# Reading a Minibinder Interface, One Change at a Time

The target is a cysteine-rich CPCC domain-containing protein from Planctomycetia; the sequence used may be only one domain of it.

Target sequence: MRFPCPACGYLVFDEPPGSYDICGVCGWEDDPVQLRHPCMGGGANKPSLWEWQQAVLPTLSTETASEPDLQRCSDWRPLEEKDCHDIDDTPRSSREYFESAGGDSPAYYWRRT

The binder is a 93-residue helical minibinder.

Starting sequence: SEQERRKFLKRKLIELILEFEDEFEEKFPEYIKLAPKILFLYMLAFFAVMRGESMAEYEAQIEALVAQLPEDAQELFEEFDEDFEELVEEVRQ

Its first two helices do most of the work. On helix 1, Lys7 forms salt bridges with the target's Glu15 and Asp21, Lys10 with Glu29, Arg11 with Glu15, and Asp22 with Arg95. Leu18 and Ile14 lie against the target's Phe98, while Glu21 hydrogen-bonds to Ser94. On helix 2, Pro36, Phe40, Met43, Leu44 and Phe47 form a largely nonpolar strip over the target, and Arg51 reaches the target's Gly43 and Lys46. Glu53, in the loop that follows, pairs with Lys46.

Structures and binding changes alike are a model's predictions, not laboratory observations, and whether any of these designs really binds is unknown. Each candidate alters the parent sequence, meaning the best design so far, and replaces it only if predicted to bind better.

## 1. Asp22Val

Asp22, on helix 1, forms a salt bridge with the target's Arg95. What happens if valine takes its place?

Predicted affinity is lower, so the parent sequence stands. Val22 has no steady contact with the target, and neighbouring Glu21 loses its hydrogen bonds to Ser94. An uncharged side chain cannot pair with Arg95, which probably accounts for much of the loss.

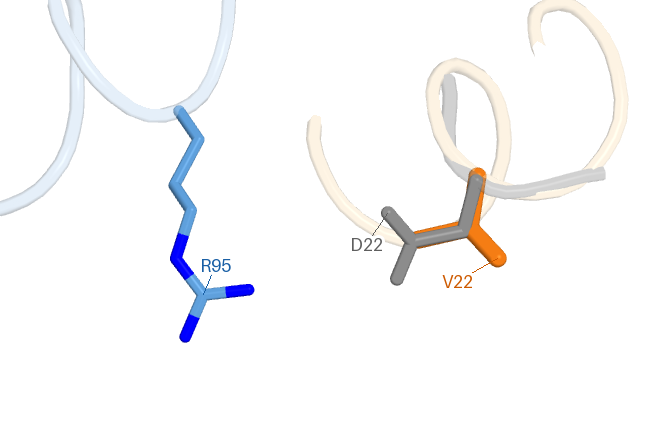
Asp22Val beside the target's Arg95, with the old side chain in gray, the new one in orange and the target in blue. The close-ups each come from a single predicted structure, whose polar contacts are dashed; the text goes by what most predictions agree on, which may be fewer bonds.

## 2. Phe40Tyr

Phe40, on helix 2, rests against the target's Met40 and Tyr97. Does adding a hydroxyl, as tyrosine does, matter here?

Computed binding is essentially unchanged, and the parent sequence is kept. Tyr40 still meets Met40 but touches Val33 instead of Tyr97. The two aromatic rings are similar in size, which may be why the exchange is neutral.

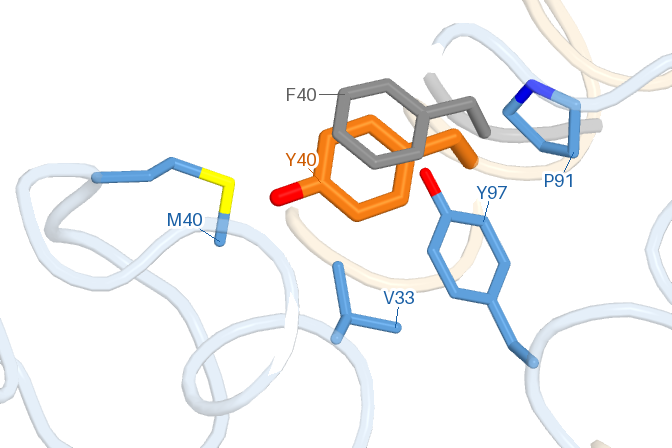
Phe40Tyr with the target's Val33, Met40, Pro91 and Tyr97.

## 3. Asp22Gln and Arg51Ser

This candidate has two changes. Asp22 holds its salt bridge with the target's Arg95; Arg51, near the end of helix 2, hydrogen-bonds to the backbone of Gly43 and lies along Lys46. Can glutamine and serine stand in for them?

The modelled interface deteriorates, and neither change is carried forward. Both new residues lack steady contacts with the target. Glutamine has no charge to offer Arg95, and serine is much shorter than arginine, but the pair cannot show how the loss divides.

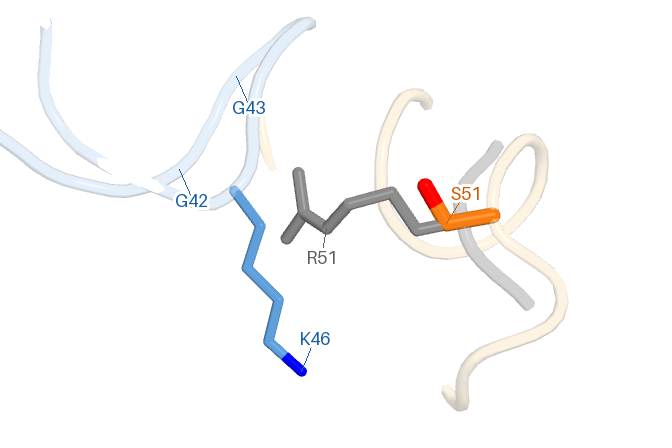
Arg51Ser with the target's Gly42, Gly43 and Lys46.

## 4. Ile14Thr and Glu85Met

Ile14, on helix 1, packs against the target's Phe98. Glu85, on helix 4, has no steady contact with the target. What do threonine and methionine do in their places?

Predicted affinity is higher, and both changes enter the parent sequence. Thr14 still packs against Phe98, and Met85 remains without a steady target contact. The contacts therefore do not explain the gain, and nothing here shows which change supplies it.

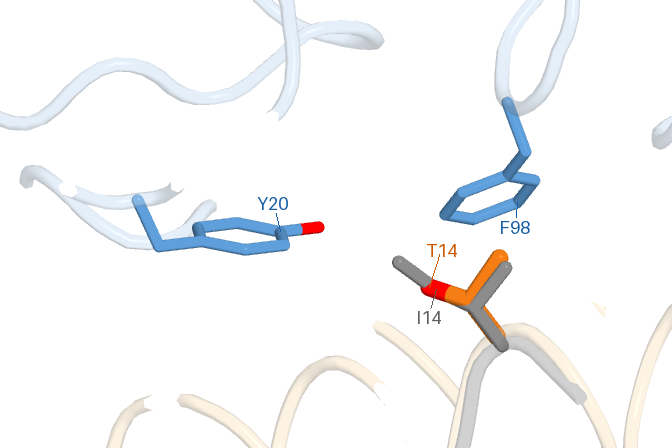
Ile14Thr with the target's Tyr20 and Phe98.

## 5. Leu18Met and Arg51Val

Leu18, on helix 1, packs on the target's Ser94, Arg95 and Phe98. Arg51 holds Gly42, Lys46 and the backbone of Gly43. How does the parent sequence fare with methionine and valine here?

Computed binding goes down sharply, and both changes are dropped. Met18 keeps Arg95 and Phe98 and trades Ser94 for Glu99, whereas Val51 has no steady contact at all. Valine's short, nonpolar side chain cannot replace arginine's hydrogen bond, though the share due to Met18 remains unknown.

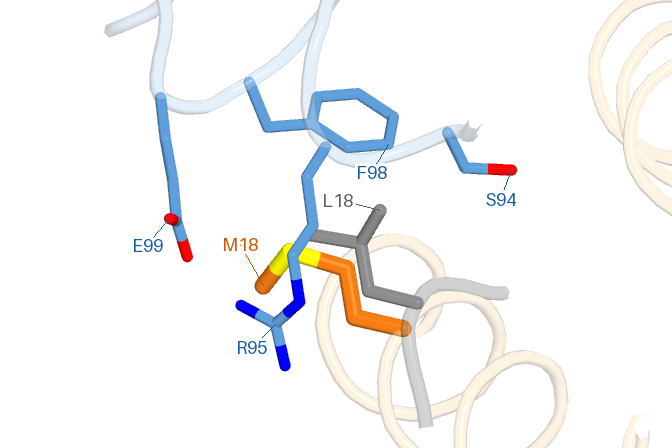
Leu18Met with the target's Ser94, Arg95, Phe98 and Glu99.

## 6. Gln3Asn

Gln3, near the start of helix 1, only grazes the target's Ile22. Does shortening it to asparagine make a difference?

The modelled interface deteriorates, and glutamine stays. Asn3 loses even that light touch on Ile22. The shorter side chain may simply not reach, so a marginal contact can still count in the prediction.

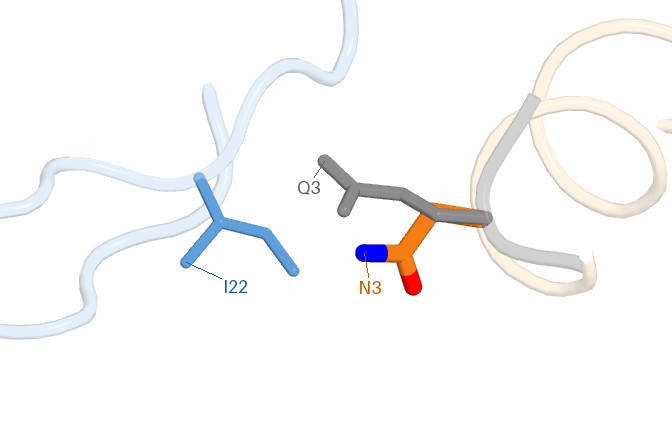
Gln3Asn with the target's Ile22.

## 7. Phe40Tyr and Arg51Pro

Tyrosine returns at position 40, where Phe40 now packs on the target's Met40. Alongside it, proline replaces Arg51 and its contacts with Gly42, Gly43 and Lys46. What should this combination do?

Predicted affinity is much lower, and the parent sequence stays as it was. Tyr40 touches Val33 and Met40, but Pro51 touches nothing steadily, and Met43 and Leu44 lose contacts with Val33 and Gly42. Since Phe40Tyr was neutral earlier, proline's lack of arginine's charge and reach is the likelier problem, though the combination does not prove it.

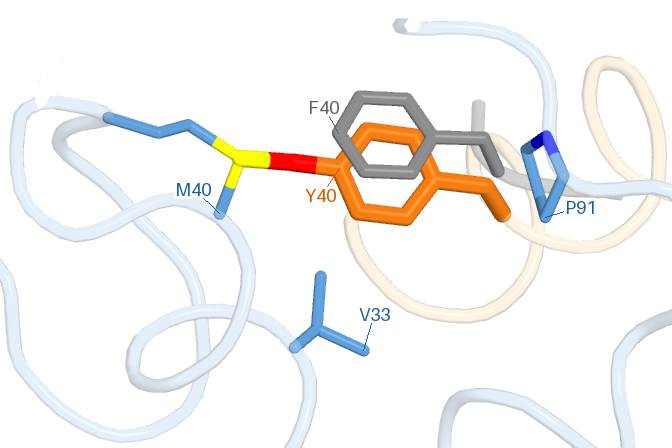
Phe40Tyr with the target's Val33, Met40 and Pro91.

## 8. Leu18Thr and Lys37Gln

Leu18 packs on the target's Ser94, Arg95 and Phe98; Lys37, on helix 2, packs on Thr90. Will threonine and glutamine hold the same ground?

Computed binding falls by a large margin, and neither is kept. Thr18 retains Arg95 and Phe98 but loses Ser94, Gln37 has no steady contact, and Leu44 lets go of Gly42. Threonine is smaller and more polar than leucine, a plausible contributor, but the two changes are not separated.

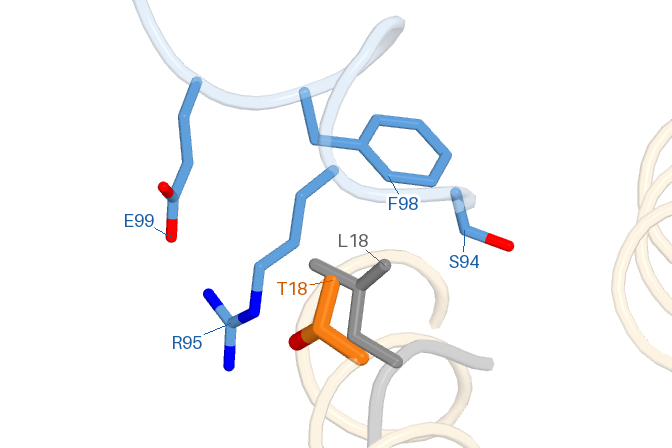
Leu18Thr with the target's Ser94, Arg95, Phe98 and Glu99.

## 9. Lys7Leu

Lys7, on helix 1, forms salt bridges with the target's Glu15 and Asp21. Could a nonpolar leucine serve instead?

Predicted affinity is lower, and lysine remains. Leu7 packs on Tyr20, and Arg51 gains a hydrogen bond to the backbone of Gly42, yet these do not make up the difference. The likely cause is the loss of a positive charge facing two acids.

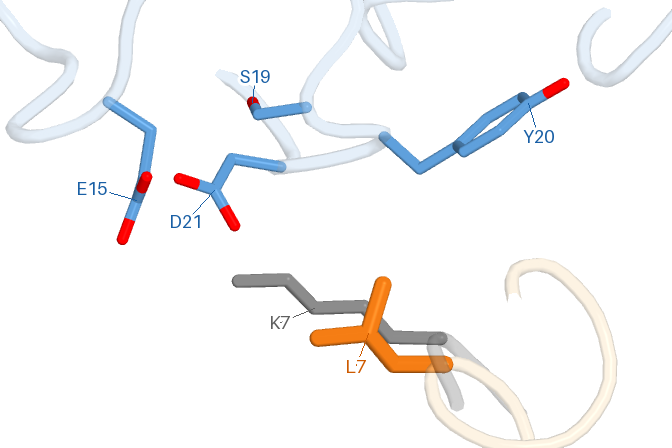
Lys7Leu with the target's Glu15, Ser19, Tyr20 and Asp21.

## 10. Ile17Trp and Leu18Gln

Ile17 packs on the target's Phe98, and its neighbour Leu18 on Ser94, Arg95 and Phe98. What follows when one becomes a large aromatic and the other a polar amide?

The modelled interface deteriorates badly, and both changes are discarded. Trp17 reaches Ser94 as well as Phe98, but Gln18 merely brushes Phe98. Polar glutamine is probably a poor substitute for leucine against an aromatic ring; whether tryptophan also hurts cannot be told.

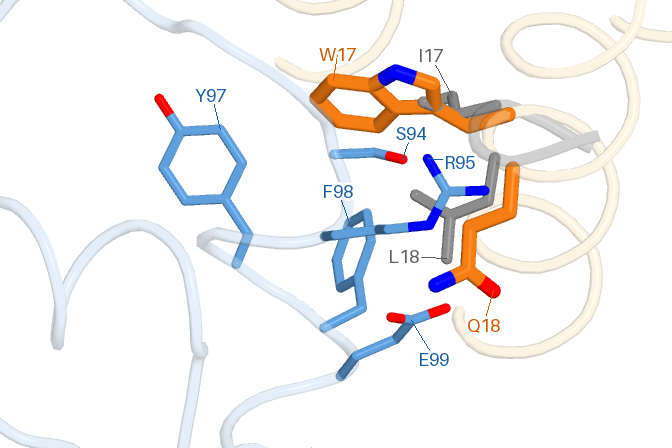
Ile17Trp and Leu18Gln with the target's Ser94, Arg95, Tyr97, Phe98 and Glu99.

## 11. Leu44Tyr

Leu44, on helix 2, packs on the target's Gly42. Does a larger, aromatic tyrosine improve on it?

Computed binding drops steeply, and leucine stays. Tyr44 actually touches more of the target, meeting Met40, Gly42 and Gly43, while Arg51 loses its packing on Gly42. The contacts do not explain so large a fall; more contact is evidently not always better in the prediction.

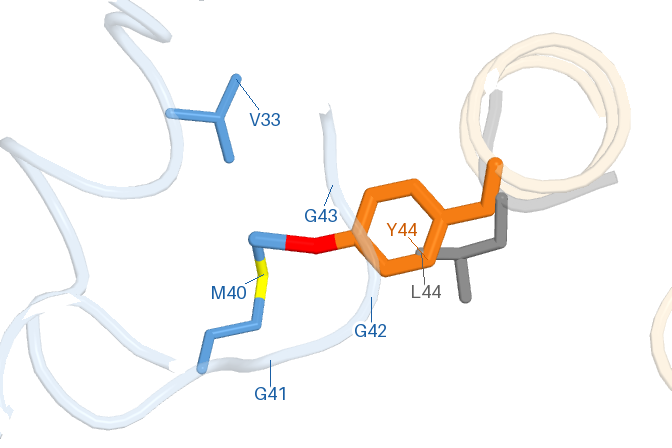
Leu44Tyr with the target's Val33, Met40, Gly41, Gly42 and Gly43.

## 12. Leu39Phe and Glu53Asp

Leu39, on helix 2, lightly touches the target's Ser94. Glu53, in the loop, packs on Lys46 and forms a salt bridge with it. What do phenylalanine and the shorter acid aspartate change?

Predicted affinity is lower, and the parent sequence is retained. Phe39 still only skims Ser94, while Asp53 keeps the salt bridge but loses the packing. Aspartate's shorter side chain may weaken the hold on Lys46, although Phe39 could share the blame.

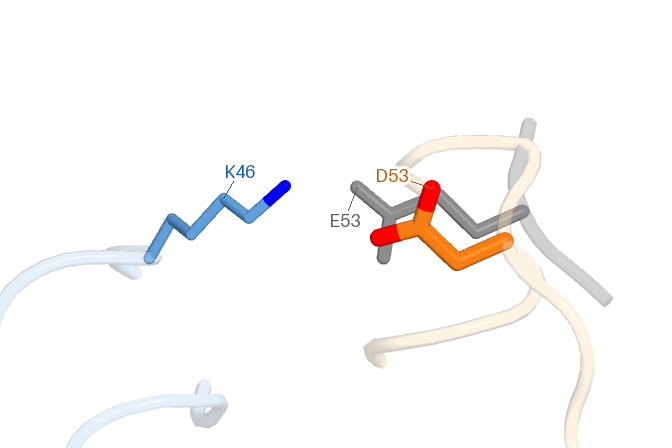
Glu53Asp with the target's Lys46.

## 13. Arg51Ile

Here Arg51 changes alone, putting at stake its packing on the target's Gly42 and Lys46 and its hydrogen bond to the backbone of Gly43. Can isoleucine compensate?

The modelled interface deteriorates greatly, and arginine is kept. Ile51 makes no steady contact with the target. With no second change to confuse matters, the loss of arginine's long, polar side chain is the natural explanation.

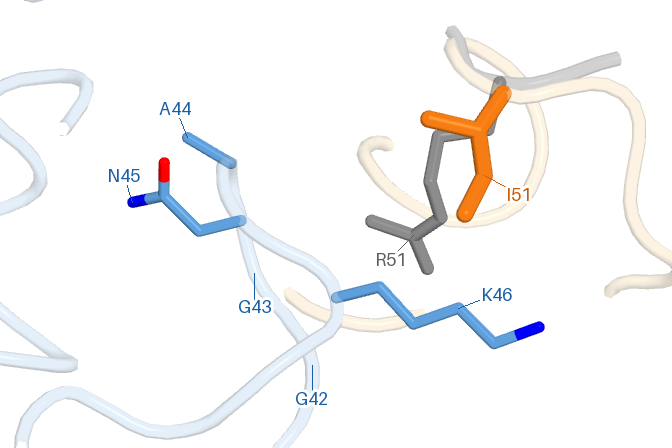
Arg51Ile with the target's Gly42, Gly43, Ala44, Asn45 and Lys46.

## 14. Arg11Gln and Asp22Glu

Arg11 pairs with the target's Glu15, and Asp22 with Arg95. One change removes a charge; the other keeps the charge on a longer side chain. Where does that leave binding?

Computed binding goes down by a wide margin, and neither change survives. Gln11 only grazes Ser19 and Glu22 only grazes Arg95, so both salt bridges are gone, although Gln3 packs on Ile22. Their joint loss likely matters, but the contributions cannot be divided.

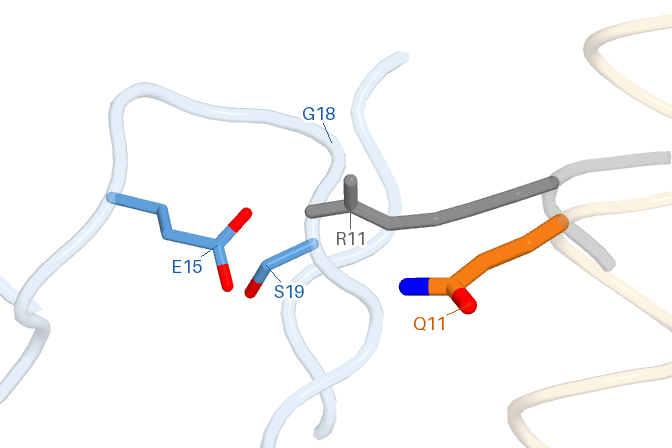
Arg11Gln with the target's Glu15, Gly18 and Ser19.

## 15. Arg51Thr

Threonine now replaces Arg51, the residue that holds the target's Gly42, Gly43 and Lys46. It is polar, unlike isoleucine. Is that enough?

Predicted affinity is far lower, and the parent sequence is unchanged. Thr51 has no steady target contact. Polarity without arginine's length and charge appears insufficient.

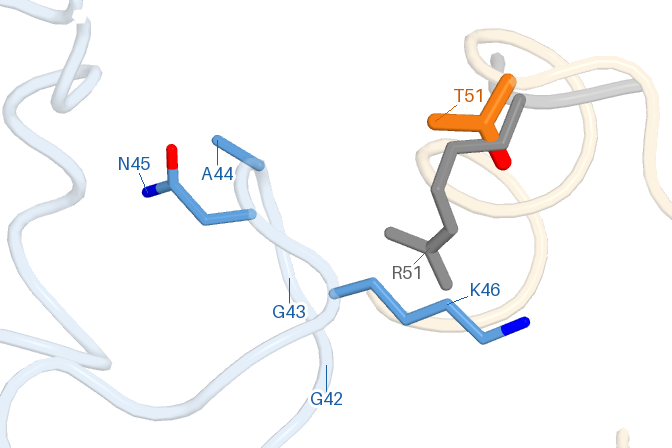
Arg51Thr with the target's Gly42, Gly43, Ala44, Asn45 and Lys46.

## 16. Pro36Asp

Pro36, at the start of helix 2, lies loosely along the target's Thr90 to Ser94. Would an acid that can hydrogen-bond do better?

The modelled interface is severely weakened, and proline remains. Asp36 packs on Ser93 and hydrogen-bonds to Ser94, but Glu21 loses a hydrogen bond to Ser94, Met43 its contact with Val33, and Arg51 its packing on Gly42. The new polar contacts seemingly fail to repay the losses elsewhere.

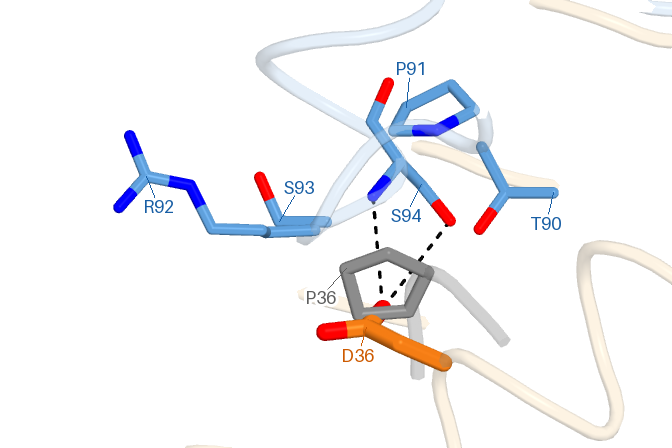
Pro36Asp with the target's Thr90, Pro91, Arg92, Ser93 and Ser94.

## 17. Arg11His and Leu44Phe

Arg11 forms its salt bridge with the target's Glu15, and Leu44 packs on Gly42. What is the net effect of histidine and phenylalanine?

Computed binding barely moves, and the parent sequence is kept. His11 gives up Glu15 but packs on Ser19 and Tyr20 and hydrogen-bonds to the backbone of Ser19. Phe44 meets Met40 and Gly42, while Arg51 loses its packing on Gly42. New contacts may offset lost ones, or one change may mask the other.

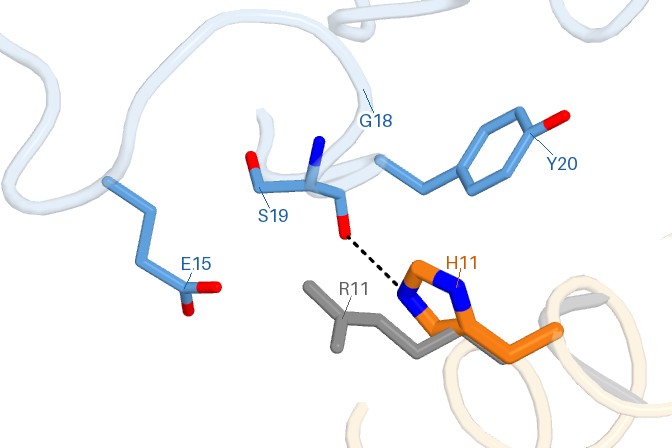
Arg11His with the target's Glu15, Gly18, Ser19 and Tyr20.

## 18. Phe40Leu

Phe40 packs on the target's Met40. What if the aromatic ring gives way to leucine?

Predicted affinity is higher, and Leu40 joins the parent sequence. It packs on Met40 just as phenylalanine did. Leucine remains nonpolar, which suits that neighbour, but the contacts do not show why it should be better.

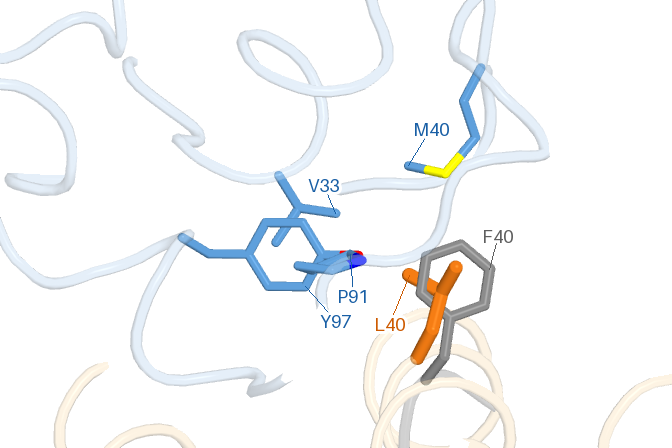
Phe40Leu with the target's Val33, Met40, Pro91 and Tyr97.

## The final design and what this target wants

The last candidate is the best overall. It carries Ile14Thr, Phe40Leu and Glu85Met, and its predicted affinity is far higher than that of the starting design.

Final sequence: SEQERRKFLKRKLTELILEFEDEFEEKFPEYIKLAPKILLLYMLAFFAVMRGESMAEYEAQIEALVAQLPEDAQELFEEFDEDFMELVEEVRQ

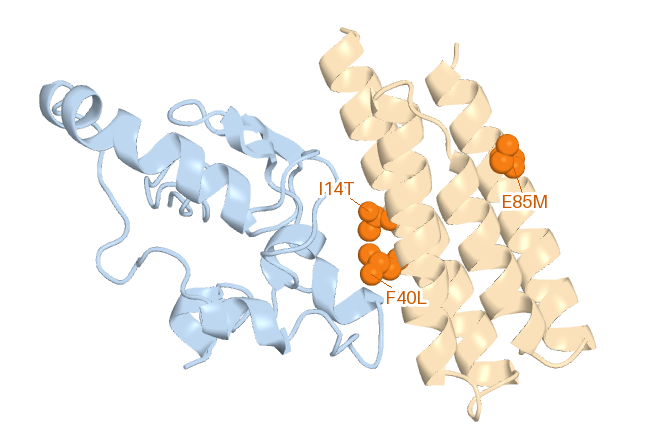
The whole final complex, with the target in pale blue, the binder in pale orange and the side chains that differ from the start as orange spheres.

The predictions favor charges matched to the target's own. Position 7 wants a positive side chain facing Glu15 and Asp21, and position 22 wants aspartate facing Arg95; glutamate lost that salt bridge, though it was tried only alongside Arg11Gln. Arginine at 11 is less clearly required, since histidine came out level when paired with Leu44Phe.

Arginine at 51 has the most consistent support. All five replacements accompany a loss, and isoleucine and threonine show a large one on their own. A long, positively charged side chain that reaches Gly42, Gly43 and Lys46 is what the model rewards there.

Between these charged points, the surface favors nonpolar side chains of suitable shape. Leucine is best at 40, with phenylalanine and tyrosine about equal behind it. Leucine also serves well at 44, where tyrosine alone is costly. Leucine at 18 looks valuable, but each replacement came with another change. Proline at 36 is preferred to aspartate, and glutamine at 3 to the shorter asparagine. The benefit of Thr14 with Met85 belongs to the pair until they are tested apart.

What to avoid, then, is trimming Arg51, removing the charge at 7 or 22, or judging a change by its new contacts alone: Tyr44 and Asp36 both gained some, and both were predicted to bind far worse.